The site on isopentenyl-diphosphate Delta-isomerase from Halorhodospira halophila poses a problem of mixed chemistry. Leucine, proline and aromatic side chains lie among charged and polar groups, spread over helices, strands and loops. A binder has to cover nonpolar surface while compensating any polar group that it takes away from water.

The target sequence is: MEHVVIVDPEGQRVGTEEKIRAHADGGTLHLAFCVFVFNPRGELLLQRRADSKYHFSGLWSNTCCGHPRPGEGVTEAAERRLGEEFGFVTRLHPVAQFTYHAEDHHTGLAEYEYAHVLIGRAPTDQPAPDPLEIGAWEWAAPLRIQADTQQYPLRYTPWFRRLIQEQPVADWATG

The starting design is a helical minibinder of 73 residues: MSRRLREALRILARYLREFMRNPARADYEALLDAIQSAYEEARKAGASENFLDFLNELYRYVAEVWEEEARRR

A model of the two together, with the target as the first chain:
């Protein structure tokens, strides 16, 4: 049974909750992370979520996302999840945080996350993705992604659309 | 057509009708969510690229109208 870490609006850990319950009744604010991995050419590793995923299946997004387990550090959790989804390890560095809230009008489930954004550099151009998690992957330049998210917003997860428009993703690629 | 896609399109049609009747009082968040859900189900059901592009265009249009309505307030 998977648990998530509940946080206050400032990101301070205040408890834990079953993952399914944290998404019920408009959502309970919980800890999350979003990973952005770049190659030496400054291209971002995108994933397209597997069609078997319950939410936002088949949509393109940043390298990976997930939730720290109770007692797990955010960077530790992000590095673990990157390894699980893409089969490689690299150091990840926090660069930002944001709160994301979206309610699914049809189901009553909600995403309500205090998310840490972490960046890293790929050791290889050839990730080994887990096909149960990832339907496709691609290296793409941040400026191309910015244009495509404006033209075709529904191809991308809602949090990624927001991040790519609001955060200095192209600067992360060079820094 | 899958049962999930039929349901998503029915919900979209309801919110779209309300929006067309009275844009000033429309529930924009629910309408945008309904378009997103219809897109996800249509893609899983193998819908044409033209239909998926139409849903993208509809999404952009509704979002633009919502921004315009907010500026009038």
């Amino acid at each position: 049974m998977e648990h998530v870490v509940i946080v206050d609006p400032e990101g301070q850990r205040v408890g834990t909750e079953e993952k399914i319950r944290a998404h019920a009744d408009g959502g309970t604010l919980h800890l999350a992370f979003c990973v952005f991995v770049f190659n030496p050419r400054g291209e971002l590793l995108l994933q397209r979520r597997a069609d078997s995923k319950y939410h936002f299946s088949g949509l393109w997004s940043n390298t990976c996302c997930g939730h720290p387990r109770p007692g797990e550090g955010v960077t530790e959790a992000a590095e673990r999840r990157l390894g699980e989804e893409f089969g490689f390890v690299t150091r990840l560095h926090p660069v930002a945080q944001f709160t994301y809230h979206a309610e699914d009008h049809h189901t009553g489930l909600a995403e309500y996350e205090y998310a840490h954004v972490l960046i890293g550099r790929a050791p290889t151009d050839q990730p080994a993705p887990d096909p149960l998690e990832i339907g496709a992957w691609e290296w793409a330049a941040p400026l191309r992604i910015q244009a495509d998210t404006q033209q075709y917003p529904l191809r991308y997860t809602p949090w990624f659309r927001r991040l790519i428009q609001e955060q200095p993703v192209a600067d992360w690629a060079t820094g | 057509m899958s049962r999930r896609l039929r349901e998503a399109l029915r919900i979209l049609a309801r919110y779209l009708r309300e929006f067309m009747r009275n844009p000033a009082r429309a529930d924009y968040e629910a309408l945008l969510d309904a378009i997103q859900s219809a897109y996800e189900e249509a893609r899983k059901a193998g819908a044409s690229e033209n239909f998926l592009d139409f849903l993208n265009e509809l999404y952009r249009y509704v979002a633009e109208v919502w921004e315009e309505e907010a500026r009038r307030r």

All structures and outcomes here are computed rather than measured, with each change judged from its predicted interface. Each mutant is made from the best design so far and compared with it.

Problem: What does I11V, in the binder's first helix, do to the starting design?

Solution: The modelled interaction is essentially unchanged, and I11 stays. Isoleucine rests against target H106, whereas the shorter valine only grazes it, which suggests that this contact contributes little.

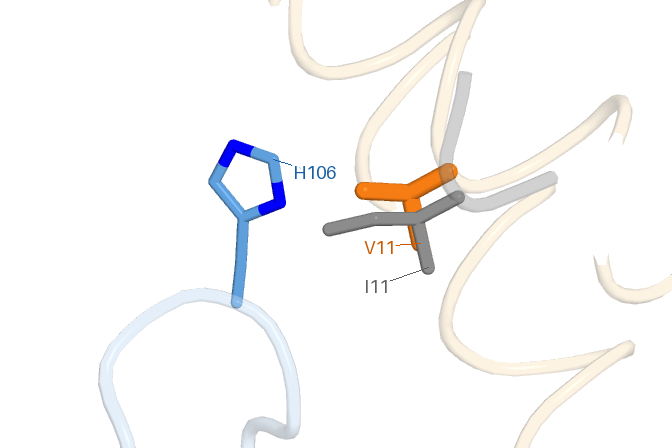
I11V is shown near target H106, with the old side chain gray, the new one orange and the target blue. Here and below, any dashes link polar atoms that lie close in one sampled model; the discussion ignores those that don't recur across predictions.

Problem: How does D33N/Y39A/Y59L, spanning the second and third helices, fare?

Solution: It is predicted to bind far worse, and the binder can no longer be placed reliably. In the starting design, binder D33 lies against target H105, binder Y39 covers target L59, L154 and R155, and binder Y59 meets target P153 and L154 while hydrogen bonding to R161. Losing two aromatic rings is a likely cause, although this mutant cannot separate the replacements.

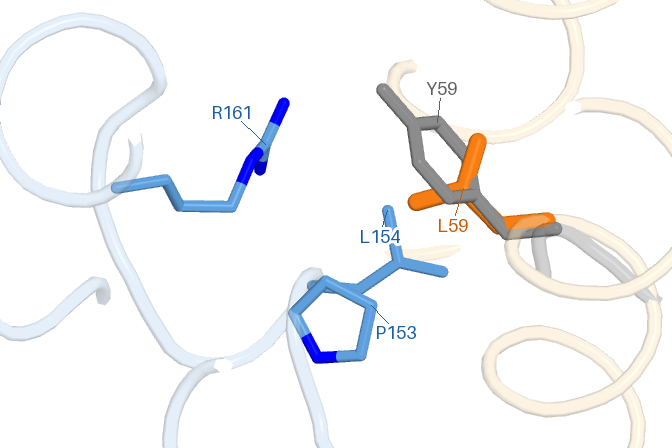
Y59L is overlaid on the earlier design's pose beside target P153, L154 and R161.

Problem: What happens with Y59M alone, in the third helix?

Solution: The modelled interaction gets much weaker, with no dependable binding arrangement. Methionine is hydrophobic but flexible, and it offers neither tyrosine's flat face toward target P153 and L154 nor its hydroxyl toward R161. Either loss could matter.

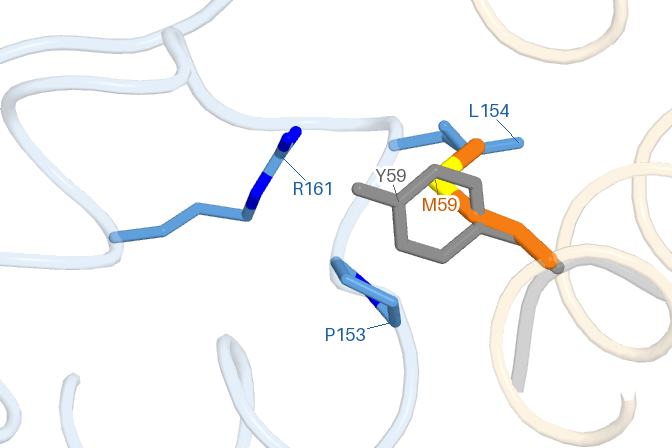
Y59M is superimposed on the earlier pose, with target P153, L154 and R161.

Problem: What does Y59I do at the same position?

Solution: This mutant is also predicted to bind far worse, and its placement is uncertain. A branched aliphatic side chain does no better than a flexible one, so hydrophobicity alone seems insufficient beside target P153, L154 and R161.

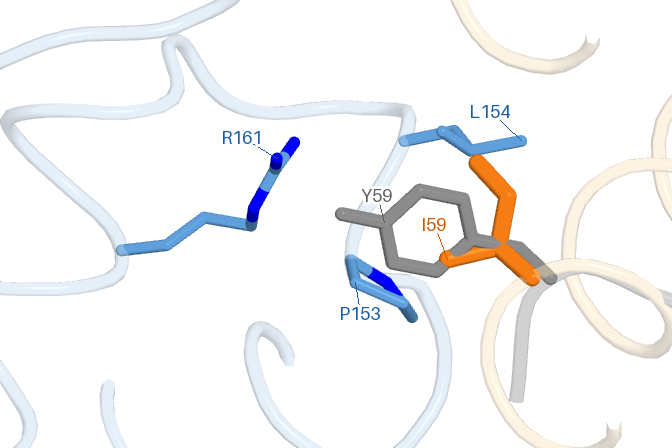
Y59I is set onto the earlier pose near target P153, L154 and R161.

Problem: What follows from I11L/Q36G/N56I, one replacement in each helix?

Solution: Predicted binding falls sharply, leaving no trustworthy picture of new contacts. Binder Q36 originally touches target L154 and hydrogen bonds to R161, while binder N56 sits against target Y152 and L154 and bonds to the L154 backbone. Neither glycine nor isoleucine can supply these side-chain hydrogen bonds, and glycine may also loosen the helix. The share of each replacement is unknown.

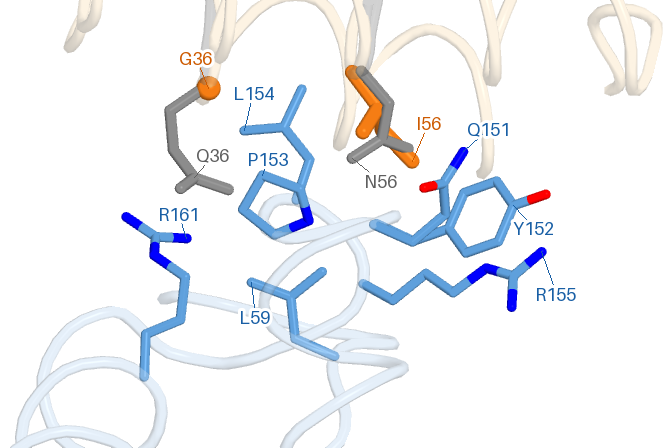
N56I/Q36G is overlaid on the earlier pose among target residues including Y152, L154 and R161.

Problem: How does Y39L/E40K/D53V, in the second and third helices, compare?

Solution: The modelled interaction is much weaker, and again the complex is poorly defined. Leucine removes the binder ring that covers target L59, L154 and R155. Lysine reverses a charge beside target F56 and L59, and valine removes an acid at the fringe of target Y152 and R155. Any of these could contribute.

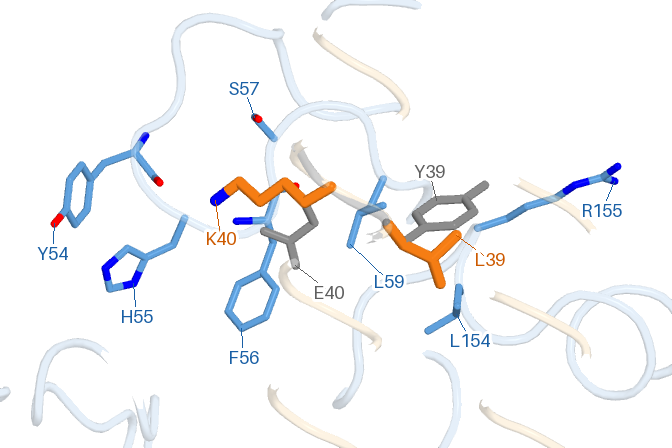
Y39L/E40K is placed on the earlier pose, with target residues including F56, L59, L154 and R155.

Problem: What is the effect of D33S, in the second helix?

Solution: Predicted binding stays about level, so the starting design remains the best design so far. Serine lies against target H105 as aspartate does, suggesting that the negative charge is dispensable here.

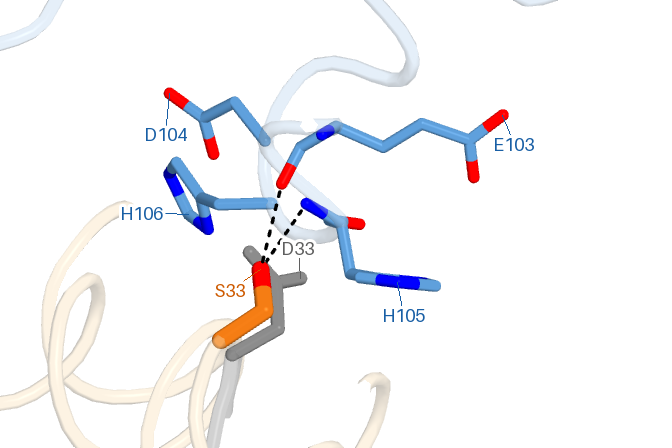
D33S is shown beside target E103, D104, H105 and H106.

Problem: What happens when that replacement is part of D33S/I35L/Y59F?

Solution: The modelled interaction gets stronger, and all three replacements are carried forward. Binder F59 keeps a ring against target P153 and L154, and it now leans on R161 in place of the hydrogen bond. Read alongside the methionine and isoleucine mutants, this suggests that the ring matters more than the hydroxyl.

Binder S33 now hydrogen bonds to the backbone of target E103 and H105 and to the H105 side chain, while binder L35, like the isoleucine before it, only skims target L154. Elsewhere, binder Q36 gains a hydrogen bond to the target L154 backbone, and binder S37 meets target H106. D33S alone is neutral, and the gain cannot be assigned to any one replacement.

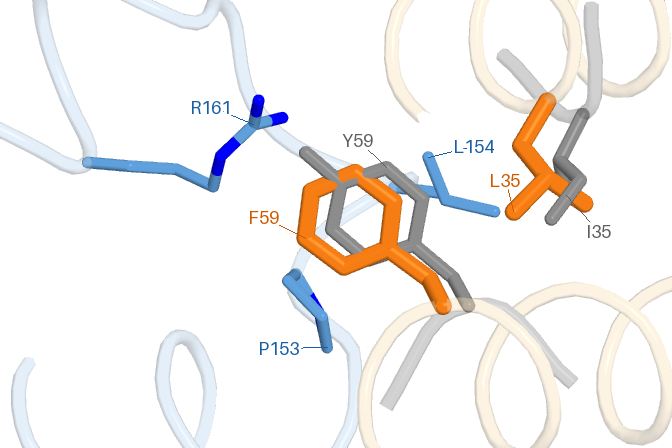
Y59F/I35L is shown with target P153, L154 and R161.

Problem: How does this design respond to R4V/R43V/R60F, which replaces an arginine in each helix?

Solution: It is predicted to bind far worse. Binder R43 forms a salt bridge with target D51 and lies against G58, but valine loses the bridge and hardly reaches the surface. Binder R60 rests on target Q151 and P153, whereas phenylalanine merely brushes Q150. Binder position 4 stays marginal to target H106, so the other two replacements are the likelier causes. A new salt bridge from binder D53 to target R155 evidently does not compensate.

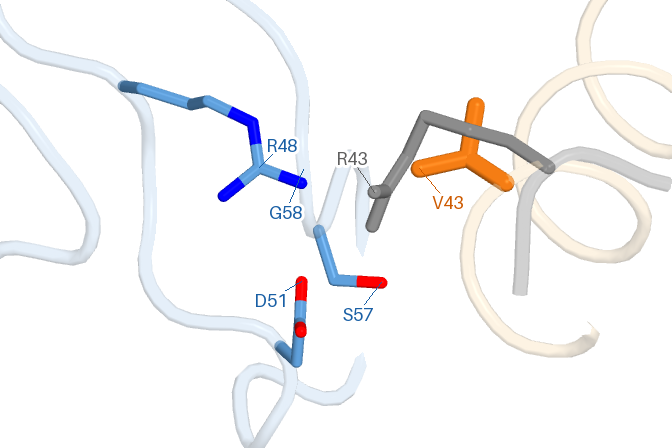
R43V is shown near target R48, D51, S57 and G58.

Problem: What does E29Q, in the second helix, change?

Solution: The prediction hardly moves, and the replacement is not kept. Both glutamate and glutamine make only glancing contact with target H105, consistent with a peripheral position whose charge matters little.

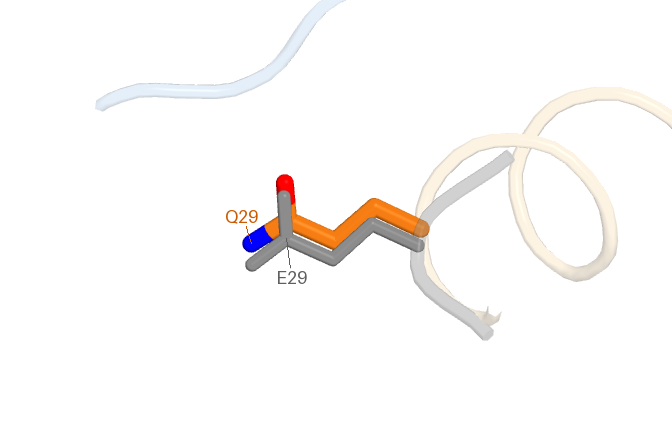
E29Q is shown with no target residue close enough to be drawn.

Problem: How does E7R/Y39W/R43Q, in the first two helices, perform?

Solution: The modelled interaction gets weaker. Binder W39 covers target L59, L154 and R155 as tyrosine does, and binder R7 just reaches target H106, where glutamate has no steady contact. Binder Q43 loses the salt bridge to target D51 and most of the contact with G58. That loss is a plausible cause, though a cost from the other replacements cannot be excluded.

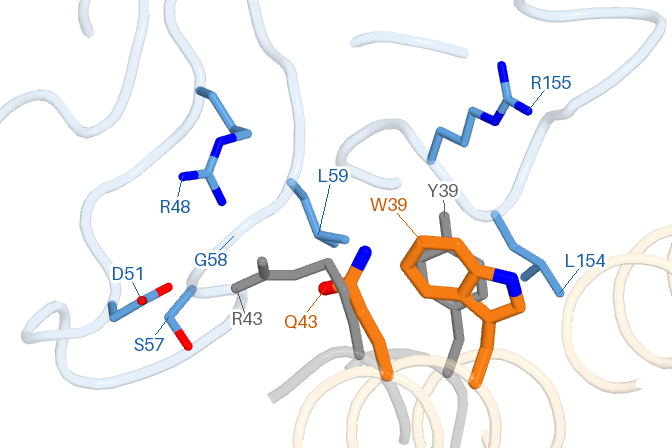
Y39W/R43Q is shown among target residues including D51, G58, L59, L154 and R155.

Problem: What results from Y39V alone, in the second helix?

Solution: Much worse binding is predicted, and the binder has no reliable position on the target. This isolates binder Y39 as important. Valine is probably too short to span target L59, L154 and R155, and its branching near the backbone is also less suited to a helix.

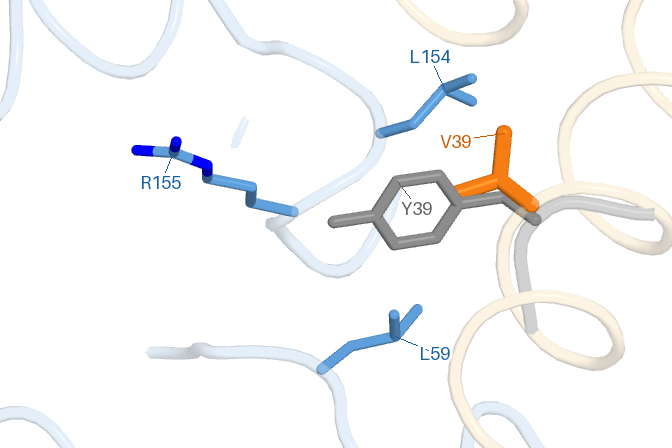
Y39V is overlaid on the earlier pose beside target L59, L154 and R155.

Problem: What about E40I, one position along?

Solution: This mutant is predicted to bind better and becomes the best design so far. Both side chains lie against target F56 and L59, so the contact partners alone do not explain the gain. A reasonable inference is that isoleucine suits this nonpolar patch and avoids the cost of partly burying a carboxylate.

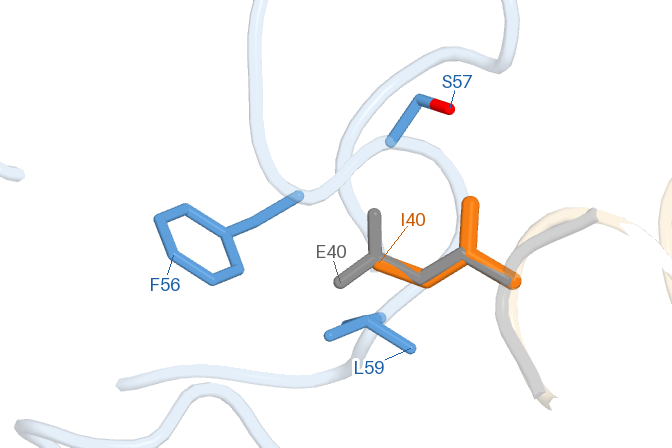
E40I is shown with target F56, S57 and L59.

Problem: How does A30I/R43E/D53P, across the second and third helices, turn out?

Solution: Predicted binding weakens. Binder I30 makes fuller contact with target H105 than alanine does. Binder E43 pairs with target R48, removing the close approach of two positive charges but giving up the bridge to target D51. Binder P53 loses aspartate's slight contacts with target Y152 and R155, and proline may distort the helix. The charge reversal therefore cannot be judged by itself.

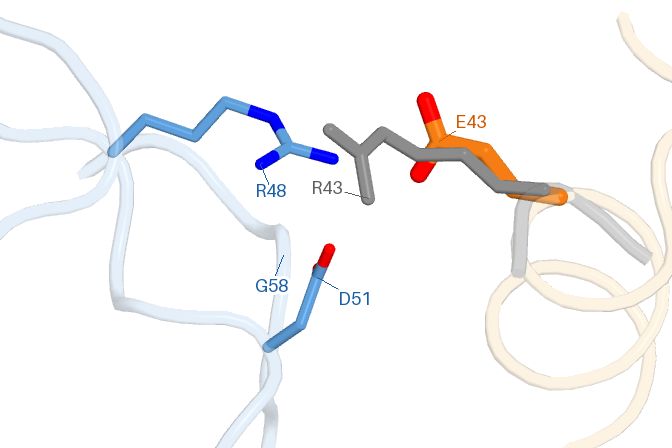
R43E is shown beside target R48, D51 and G58.

Problem: What is the outcome of D53I/N56S/R60I, all in the third helix?

Solution: The modelled interaction gets far weaker. Binder I53 settles against target Y152, but binder S56 only skims the surface and loses asparagine's hydrogen bond to the target L154 backbone. Binder I60 still meets target P153 but loses arginine's contact and backbone hydrogen bond with Q151. Added nonpolar contact seems a poor exchange for these polar anchors.

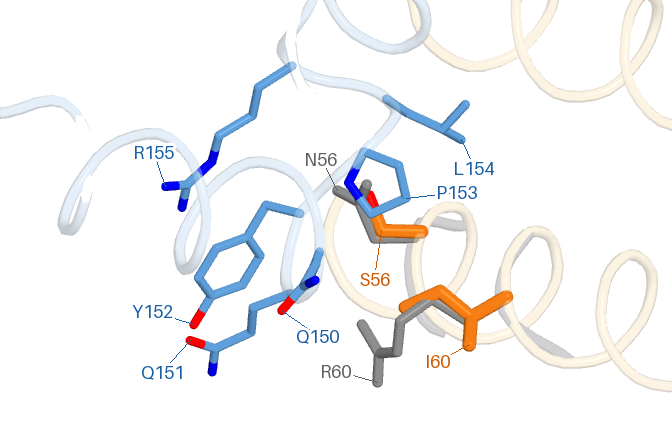
N56S/R60I is shown along target Q150 through R155.

Problem: What does Y15F/L35I/Q36I, in the first two helices, do?

Solution: It is predicted to bind worse. Binder F15 loses a faint contact with target H105, while binder I35 sits more closely on target L154. Binder I36 still touches target F56 and L154, but lacks glutamine's contact with L59 and its hydrogen bonds to R161 and the L154 backbone, which may explain the decline.

Other residues adjust too. Binder Y39 leaves target R155, binder N56 gains a bond to the target Q151 backbone, and binder R60 shifts its backbone partner from target Q151 to Q150.

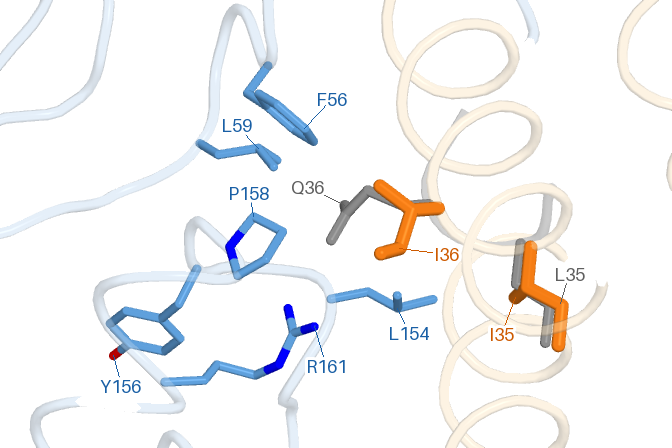
Q36I/L35I is shown among target residues including F56, L59, L154 and R161.

Problem: How does N56F alone, in the third helix, affect the design?

Solution: A large drop in predicted binding follows. The new phenylalanine touches target Y152 but loses asparagine's contact and backbone hydrogen bond with L154, and binder R60 no longer rests against target Q151. Together with the mutants carrying isoleucine or serine here, this suggests a need for both the size and the hydrogen bonding of asparagine.

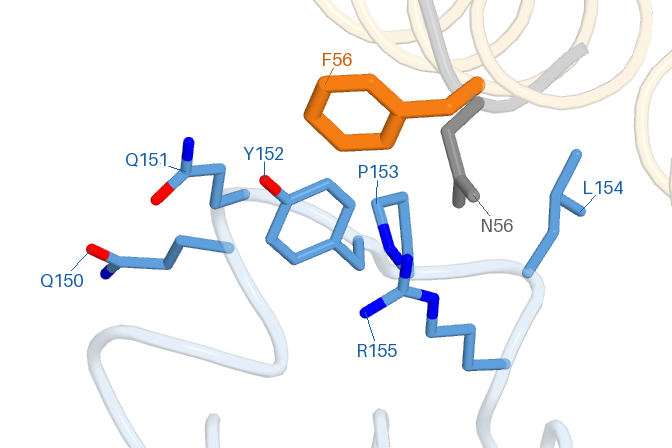
Binder N56F is shown along target Q150 through R155.

Problem: What happens with L55A, its neighbor in the helix?

Solution: The modelled interaction is about as strong as before, and L55 is retained. Either side chain only grazes target L154. Binder Q36 loses its contact with target L59 at no evident cost.

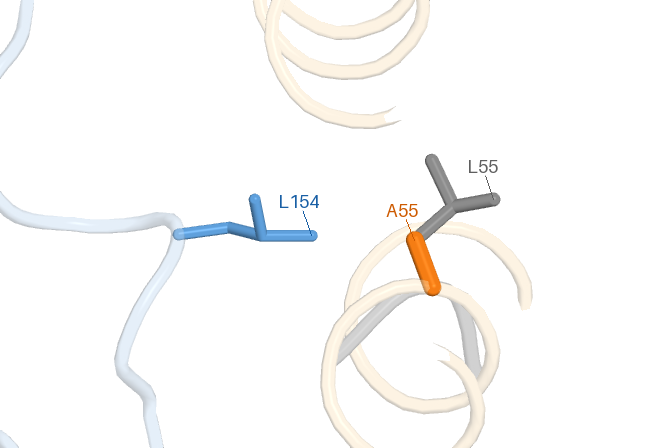
L55A is shown near target L154.

The best design overall carries D33S/I35L/E40I/Y59F. It is predicted to bind far better than the starting design, and its interface is modelled with confidence.

Its sequence is: MSRRLREALRILARYLREFMRNPARADYEALLSALQSAYIEARKAGASENFLDFLNELFRYVAEVWEEEARRR

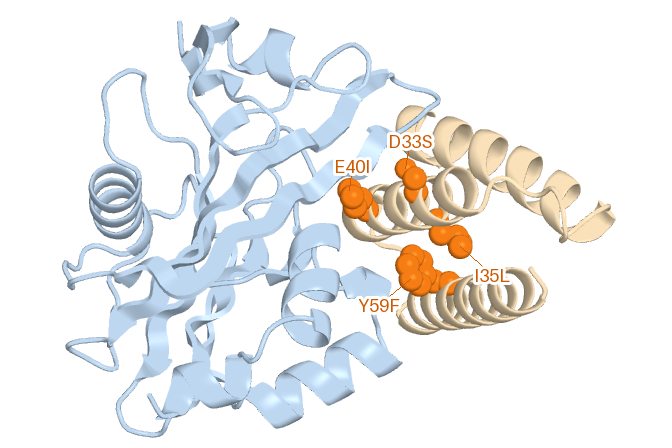
The whole final complex is shown with the target pale blue, the binder pale orange and the side chains that differ from the start as orange spheres.

The predictions favor a binder whose second and third helices surround target L154 using positions 36, 39, 56 and 59. They favor aromatic rings at binder 39 and 59, with tyrosine across target L59, L154 and R155, and phenylalanine or tyrosine against target P153, L154 and R161. At binder 40, facing target F56 and L59, nonpolar isoleucine is preferred to glutamate.

Around this packing, the predictions favor polar side chains that reach specific partners. The clearest case is binder N56, bonded to the target L154 backbone. Evidence from combined replacements also supports binder Q36 for target R161 and the L154 backbone, binder R43 for target D51, and binder R60 for the target Q151 backbone. Binder positions 11, 29, 33 and 55 tolerate the single replacements tried. The changes to avoid are exchanging either aromatic ring for an aliphatic side chain and trading the polar anchors for hydrophobic bulk.